Mutating an antibody Fv against a bacterial DUF1971 domain-containing protein

The target was a bacterial DUF1971 domain-containing protein: MPLNLTAYQKTPVFTQETIPKVLLHRHTTKEGSWGKISIISGQLCYRILTDPPEEYWLTPDSPGIVEPQVPHQVESLDPVEFYVEFYHEAES

The starting Fv, with each chain numbered sequentially: VH: QVQLVQSGAEVKKPGSSVKVSCKASGGLFEYFVIHWVRQAPGQGLEYLGYIKLIYGRTNYNEKFKGRVTITADKSTSTAYMELSSLRSEDTAVYYCAREDRLKEYGSFDYWGQGTMVTVSS VL: DVVMTQSPLSLPVTLGQPASISCRSSQSVDHLLDGMYLYWFQQRPGQSPRRLIYKASTRDSGVPDRFSGSGSGTDFTLKISRVEAEDVGVYYCMQDLHSPPTFGQGTKLEIK

In silico complex, binder last:
Amino acid sequence: MPLNLTAYQKTPVFTQETIPKVLLHRHTTKEGSWGKISIISGQLCYRILTDPPEEYWLTPDSPGIVEPQVPHQVESLDPVEFYVEFYHEAES
Amino acid sequence: QVQLVQSGAEVKKPGSSVKVSCKASGGLFEYFVIHWVRQAPGQGLEYLGYIKLIYGRTNYNEKFKGRVTITADKSTSTAYMELSSLRSEDTAVYYCAREDRLKEYGSFDYWGQGTMVTVSS
Amino acid sequence: DVVMTQSPLSLPVTLGQPASISCRSSQSVDHLLDGMYLYWFQQRPGQSPRRLIYKASTRDSGVPDRFSGSGSGTDFTLKISRVEAEDVGVYYCMQDLHSPPTFGQGTKLEIK
């Protein structure tokens, strides 16, 4: 993550039962917006929708970094608790 | 072309089982969720459960737990719903519907034609 | 489960007149990050359901512009500006934000 990012939004904690549908489907962040996926417990699949797709299994010790405008989705197979923080690049 | 084609109508006796197929075309099957919904004559829509194709995970409506089994065969792009211990109240049209996870709003965007299952003694 | 309640359940309408169908959810179906997960379906006699509206107000491709959806939170409406004979059938709302997906009871639209 670049050093000049400013946090602007933090989601509630989601579980496998409460993950918003938008996160389960193909989506992107806005231009200039970065995401950090933080796992409190369990694990979460972070899938970058390249051809072929790239999968990263996120854990409390291994957060996810979402780059601007990169198509992705998440997947939960087992109980999980996580939240997402959004950052944008500082205005210069 | 997106299409969900279901197997033909069935007449069953109480206590038996039925297995309905749903062949999907168009799109990438691995990224589908296939939902199953039924409709008794003259009544509304009743949700049965789903299979999420990417890892084969299923979820069933508690009302049908123990009687419904949902499976899929990725090589034929076909999902299956099996309902066991049939009763007369299981007489309904059974639908499959897809959710395409590669679309922002891909939920229930296409439905199969329906499969009439009649349970009579 | 989120309960979806439709009103009215039976809707006789004169050809060419407007029709309005209400749908209320027991929980908000608004997405925290973007949009609403509220859908409308049309089921013509003898046919499977067809998706008409997604995101509460966006028409699917091929849906006539006489159909419009509106609402937010827990209260939603489907309107048909001028009912045509082909509009006869049952209309269902559905939410798909909270698992499992749940449907309203249906509204049967008939020409009187």
């Amino acid at each position: 993550m670049p050093l000049n990012l400013t946090a602007y939004q933090k989601t509630p904690v989601f579980t496998q039962e409460t993950i918003p549908k938008v996160l389960l489907h193909r989506h992107t962040t806005k231009e200039g917006s970065w995401g950090k996926i933080s796992i409190i417990s369990g694990q979460l699949c972070y899938r970058i929708l390249t051809d072929p797709p790239e999968e990263y299994w996120l854990t409390p010790d291994s957060p996810g970094i979402v780059e601007p405008q990169v198509p992705h989705q998440v997947e939960s197979l087992d109980p999980v608790e996580f939240y997402v923080e959004f950052y944008h690049e500082a205005e210069s | 072309q997106v299409q969900l084609v279901q197997s033909g109508a069935e007449v069953k006796k109480p206590g038996s089982s039925v297995k309905v197929s749903c062949k999907a075309s168009g799109g990438l099957f691995e990224y589908f969720v296939i939902h199953w919904v039924r409709q008794a004559p003259g009544q509304g829509l009743e949700y049965l459960g789903y299979i999420k194709l990417i890892y084969g995970r299923t979820n069933y409506n508690e009302k049908f737990k123990g009687r419904v089994t949902i499976t899929a065969d990725k090589s034929t792009s076909t999902a299956y719903m099996e309902l066991s211990s049939l009763r007369s109240e299981d007489t309904a049209v059974y639908y499959c519907a897809r959710e395409d996870r590669l679309k922002e709003y891909g939920s229930f965007d296409y439905w199969g034609q329906g499969t009439m299952v009649t349970v009579s003694s | 489960d989120v309960v979806m309640t439709q009103s009215p359940l039976s809707l006789p309408v004169t050809l060419g007149q407007p029709a309005s169908i209400s749908c209320r959810s027991s929980q908000s179906v608004d997405h925290l990050l973007d949009g609403m997960y509220l859908y409308w379906f049309q089921q013509r006699p003898g046919q499977s359901p067809r998706r008409l509206i997604y995101k509460a107000s966006t028409r699917d491709s091929g849906v006539p512009d006489r159909f419009s959806g509106s609402g937010s939170g827990t209260d939603f409406t489907l309107k048909i500006s001028r009912v045509e004979a082909e509009d006869v059938g049952v209309y269902y709302c559905m939410q798909d934000l909270h698992s499992p997906p749940t449907f309203g009871q249906g509204t049967k639209l008939e020409i009187k």

All structures and binding outcomes here came from computation, not from experiment.

Step 1. Carrying heavy Y55W/R101N and light Y37F, the binder was predicted to bind far worse than the starting design. Heavy Y55 had hydrogen-bonded to target R47 and E55, heavy R101 had formed a salt bridge with target E75, and light Y37 had hydrogen-bonded to the target V22 backbone. The variant could not be placed reliably, so the cause was unclear. The start remained the working design.

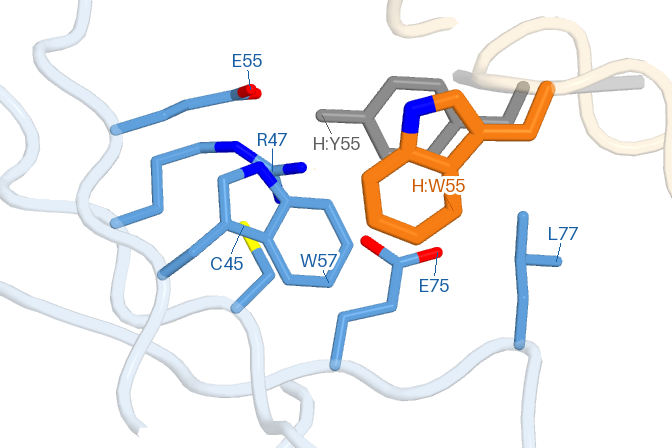
Heavy Y55W, with the old side chain in gray, the new in orange, and target residues including R47, E55 and L77 in blue. Throughout, dashed lines are the polar contacts of just the one model drawn; the text counts only contacts that most of the models share.

Step 2. As a variant of the working design, heavy I54R/Y55N was a weaker predicted binder and was dropped. Heavy R54 gained salt bridges to target E55 and E75, but put a positive charge beside target R47, where isoleucine had packed. Heavy N55 touched only target L77. The new ion pairs apparently could not offset that repulsion and the lost tyrosine contacts.

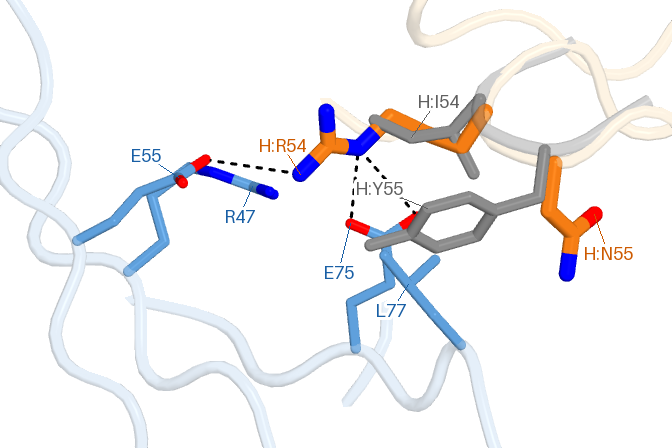
Heavy I54R/Y55N near target R47, E55, E75 and L77, with the old binder laid onto the new pose.

Step 3. Judged against the working design, the variant with heavy E99I and light L33P had a far looser predicted hold. Heavy E99 had paired with target K21 and hydrogen-bonded to target H25, while light L33 had rested on target L23. No dependable complex emerged. Isoleucine cannot make those polar bonds, and proline may have distorted the light-chain loop.

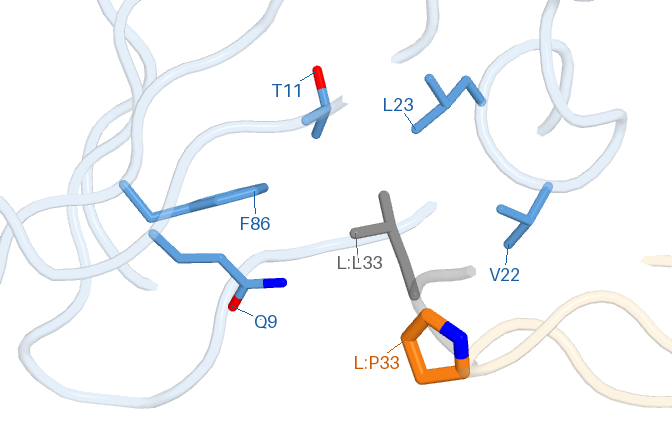
Light L33P near target T11, V22, L23 and F86.

Step 4. Owing to heavy R57K/S107D, the modelled complex strengthened. Heavy K57 kept the hydrogen bond to the target L77 backbone. Where serine had only grazed target K21 and H25, heavy D107 formed a salt bridge to the first and a hydrogen bond to the second, though heavy E99 lost its own bridge. The aspartate seemed the likelier contributor but was not tested alone. Both mutations entered the working design.

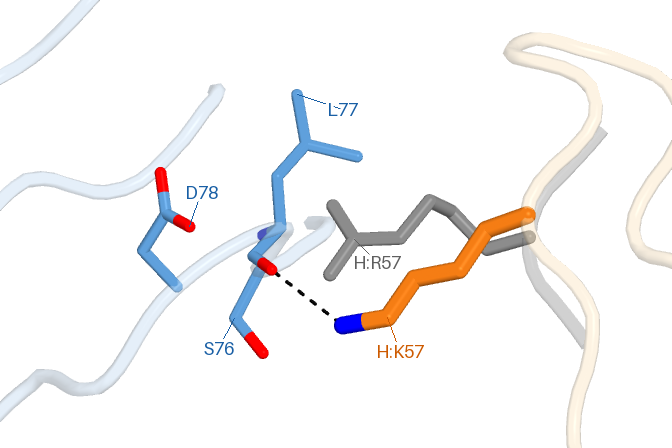
Heavy R57K beside target S76, L77 and D78.

Step 5. With heavy Y55G/Y105F/D107S, predicted binding fell far below that of the working design. Glycine removed a side chain that had bonded to target R47 and E55 and lain against target W57, E75 and L77. Restoring heavy S107 undid the bridge to target K21. Heavy Y105 had hardly reached target H25, so its replacement probably mattered least.

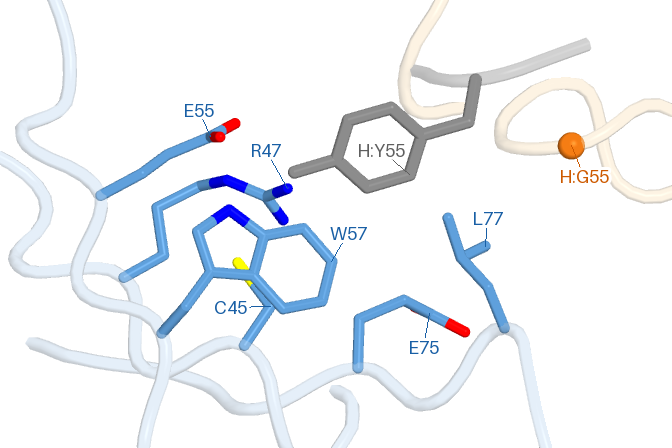
Heavy Y55G among target R47, E55, W57, E75 and L77.

Step 6. Heavy Y31P/E99M was computed to be a much weaker binder than the working design. Heavy Y31 had leaned on target R47 and L49, and heavy E99 had hydrogen-bonded to target H25. Proline offers no aromatic face and methionine no carboxylate, but without a trustworthy pose these explanations stayed tentative.

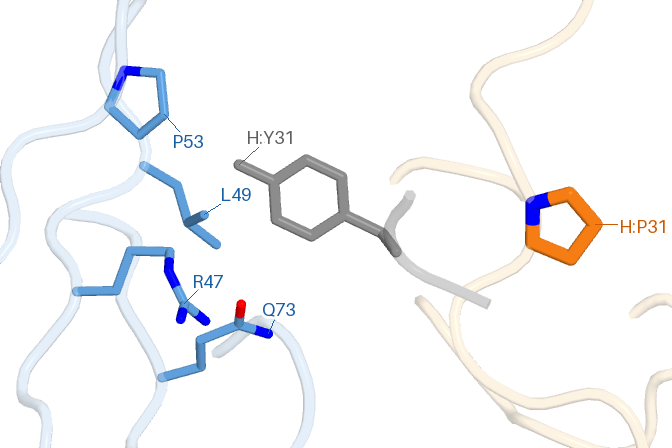
Heavy Y31P near target R47 and L49, with the variant laid onto the earlier pose.

Step 7. Against the working design, heavy Y55N with light D34S gave a far looser predicted grip. Heavy N55 again met only target L77. Light D34 had hydrogen-bonded to the backbone of target K21 and V22, whereas serine merely lay against V22. Both replacements were probably too short to sustain the original bonds.

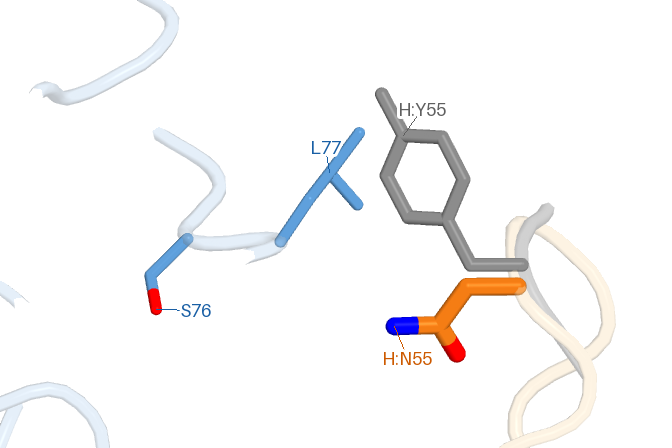
Heavy Y55N near target S76 and L77, with the old binder laid onto the new pose.

Step 8. With heavy Y31R/K57E, the modelled complex weakened sharply. Heavy R31 made no lasting contact where tyrosine had covered target R47 and L49. Heavy E57 lost the bond to the target L77 backbone and sat close to target E75. Each mutation brought a like charge toward a charged part of the target, so repulsion was a plausible cause.

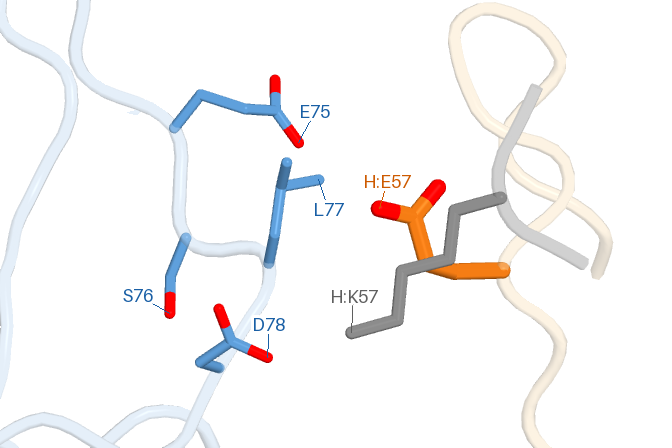
Heavy K57E beside target E75, S76, L77 and D78.

Step 9. Carrying heavy Y55K and light Y37I, the binder was greatly impaired in predicted binding relative to the working design. Heavy K55 retained only the contact with target L77. Light I37 still touched target K21 but lacked the hydrogen bond to its backbone. At both sites, tyrosine's pairing of a flat ring with a hydroxyl seemed hard to replace.

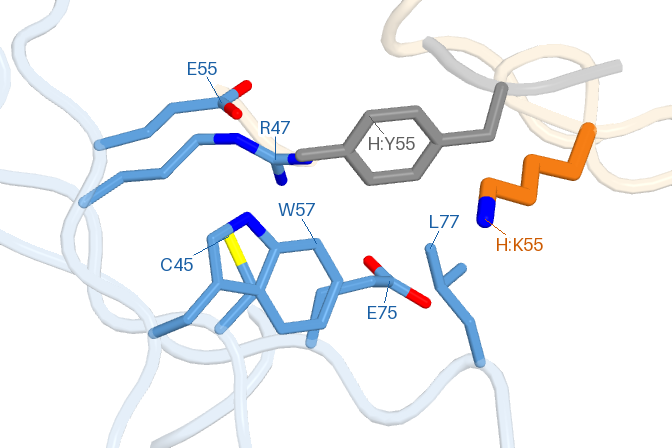
Heavy Y55K among target R47, E55, W57 and L77.

Step 10. As a variant of the working design, heavy K103T with light D34R was a weaker predicted binder. Heavy T103 preserved a main-chain hydrogen bond to target H25. Light R34 reached the target T28 backbone but gave up the bonds to target K21 and V22. That exchange probably cost more, since an arginine side chain cannot accept hydrogen bonds as aspartate does.

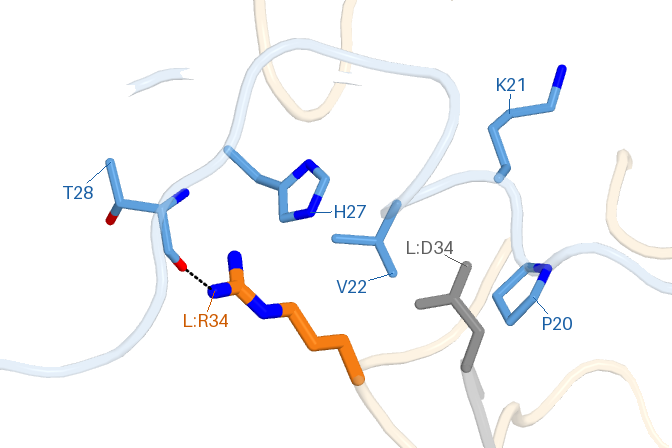
Light D34R near target P20, K21, V22 and T28.

Step 11. Judged against the working design, heavy Y31Q/D100H with light Y37W was expected to hold the target far more loosely. Heavy D100 had scarcely met target H25, but heavy Y31 had packed against target R47 and L49, and light Y37 against target K21. Tryptophan may have been too bulky, though the pose was too uncertain to show this.

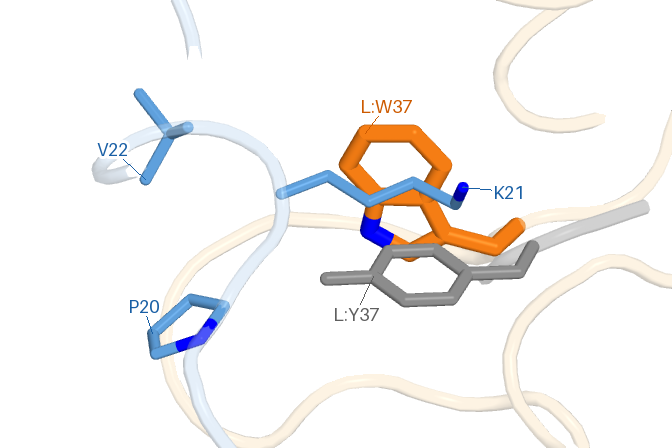
Light Y37W near target P20, K21 and V22, with the variant laid onto the earlier pose.

Step 12. Owing to heavy Y105W and light D34R, the computed complex weakened greatly, and no reliable arrangement was found. The light-chain aspartate that had bonded to target K21 and V22 was again missing. The drop exceeded that of step 10, hinting that tryptophan fitted poorly at heavy 105, although tyrosine there had only brushed target H25.

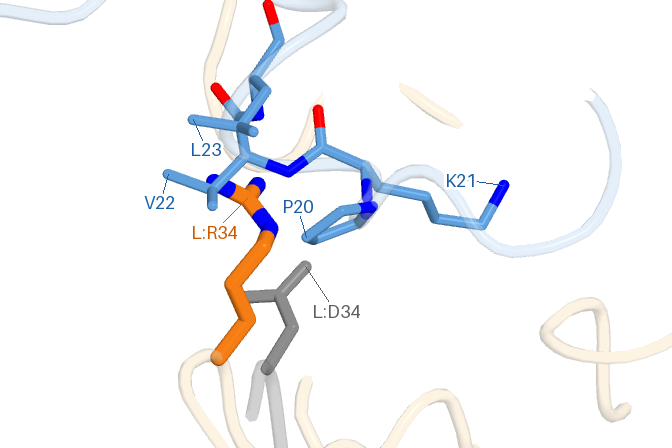
Light D34R near target P20, K21, V22 and L23, with the variant laid onto the earlier pose.

Step 13. Bearing heavy Y55E and light H31Y, the binder was predicted to bind much worse than the working design. Heavy E55 lost the tyrosine's hydrogen bonds and placed a negative charge near target E75, which probably repelled it. Light Y31 kept contact with target P20 and added target F14, but lost histidine's bond to the target T18 backbone.

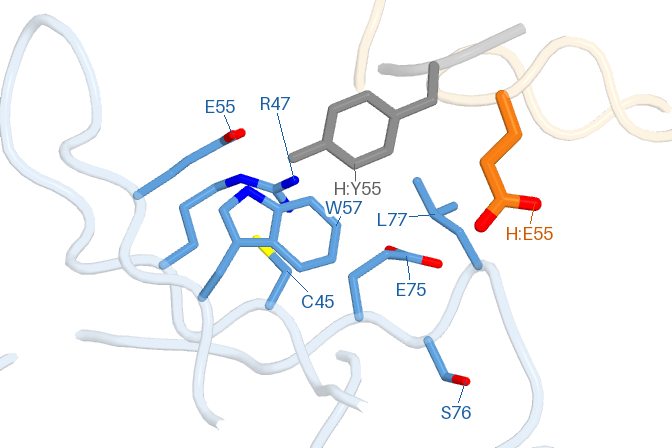
Heavy Y55E among target R47, E55, E75 and L77.

Step 14. Heavy K52L/G106S was a stronger predicted binder than the working design and replaced it. Heavy L52 packed against target E75 in place of lysine's salt bridge, while heavy S106, like glycine, only skimmed target H25. Heavy K57 moved its backbone bond from target L77 to S76. These contacts did not clearly explain the gain, but suggested that the salt bridge was dispensable.

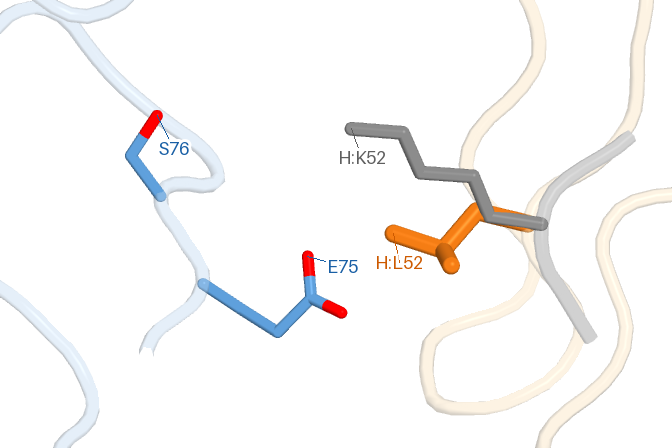
Heavy K52L beside target E75 and S76.

Step 15. Compared with the new working design, heavy I54R/Y55N with light D34S had a far looser modelled hold. Heavy R54 again bridged to target E55 and E75 while sitting near target R47. Heavy N55 kept only its contact with target L77, and light S34 lost the bonds to the target K21 and V22 backbone. As in step 2, added salt bridges seemed poor compensation.

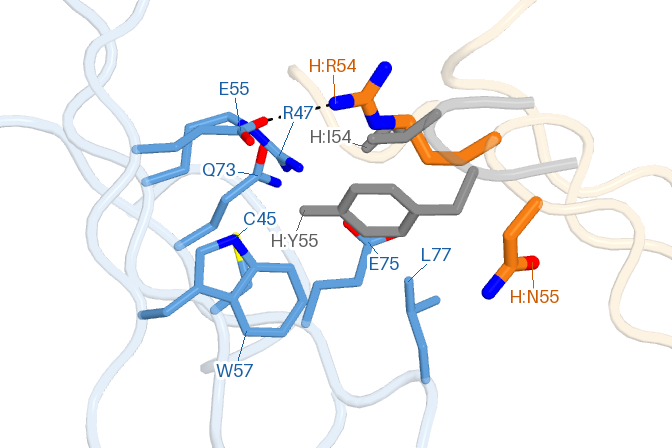
Heavy I54R/Y55N among target R47, E55, W57, E75 and L77.

Step 16. Owing to heavy Y31F/L52Q/I54K, the predicted complex strengthened, and all three were kept. Heavy F31 preserved the packing on target R47 and L49, suggesting that the hydroxyl was unnecessary. Heavy Q52 gained a hydrogen bond to target E75, and heavy K54 lay against target R47 despite their like charges. Heavy Y55 lost its bond to target R47, and heavy R101 its bridge to target E75. The glutamine may have helped, but no variant isolated it.

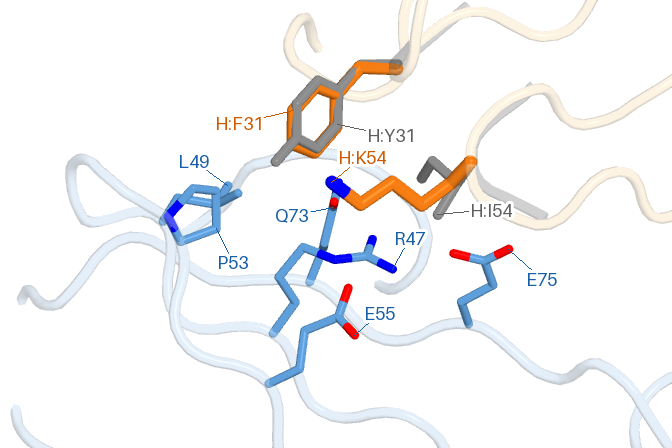
Heavy Y31F/I54K near target R47, L49, E55 and E75.

The best design came from step 16. It carried heavy Y31F/K52Q/I54K/R57K/G106S/S107D with an unchanged light chain, and its confidently modelled interface was predicted to bind far better than the start.

Its sequence was: VH: QVQLVQSGAEVKKPGSSVKVSCKASGGLFEFFVIHWVRQAPGQGLEYLGYIQLKYGKTNYNEKFKGRVTITADKSTSTAYMELSSLRSEDTAVYYCAREDRLKEYSDFDYWGQGTMVTVSS VL: DVVMTQSPLSLPVTLGQPASISCRSSQSVDHLLDGMYLYWFQQRPGQSPRRLIYKASTRDSGVPDRFSGSGSGTDFTLKISRVEAEDVGVYYCMQDLHSPPTFGQGTKLEIK

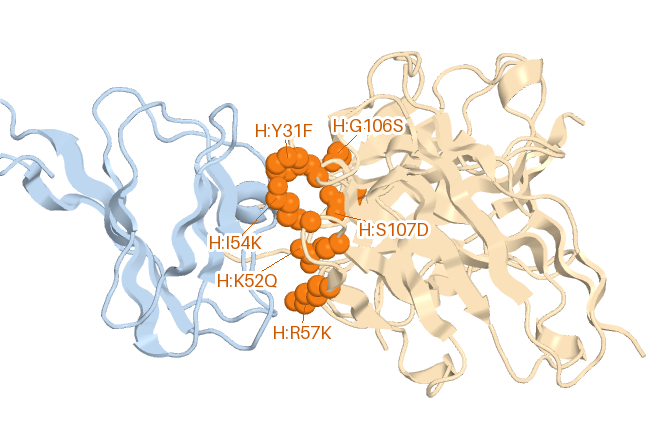
The final complex, with the target pale blue, the binder pale orange and side chains that differ from the start as orange spheres.

Because mutations always came in groups, the preferences of single positions remained inferences. On the target surface around R47, L49, E55, W57, E75 and L77, the predictions favored an aromatic ring at heavy 31 and tyrosine at heavy 55, every replacement of which occurred in a losing variant. They accepted neutral leucine or glutamine at heavy 52 and isoleucine or lysine at heavy 54. Lysine at heavy 57 bonded to the target backbone, and heavy L102 covered target L49.

Along the target stretch from T18 to R26, the predictions favored acidic partners for target K21, supplied by heavy D107 and light D96, and glutamate at heavy 99 for target H25. They also favored keeping light H31, D34 and Y37 and heavy R101, which all hydrogen-bonded to the target backbone, along with the nonpolar packing of light L33.

The predictions argued against proline at heavy 31 or light 33, nonpolar residues at heavy 99, and acids at heavy 55 or 57 near target E75. Overall, they favored preserving aromatic packing and backbone hydrogen bonds over trading them for extra salt bridges.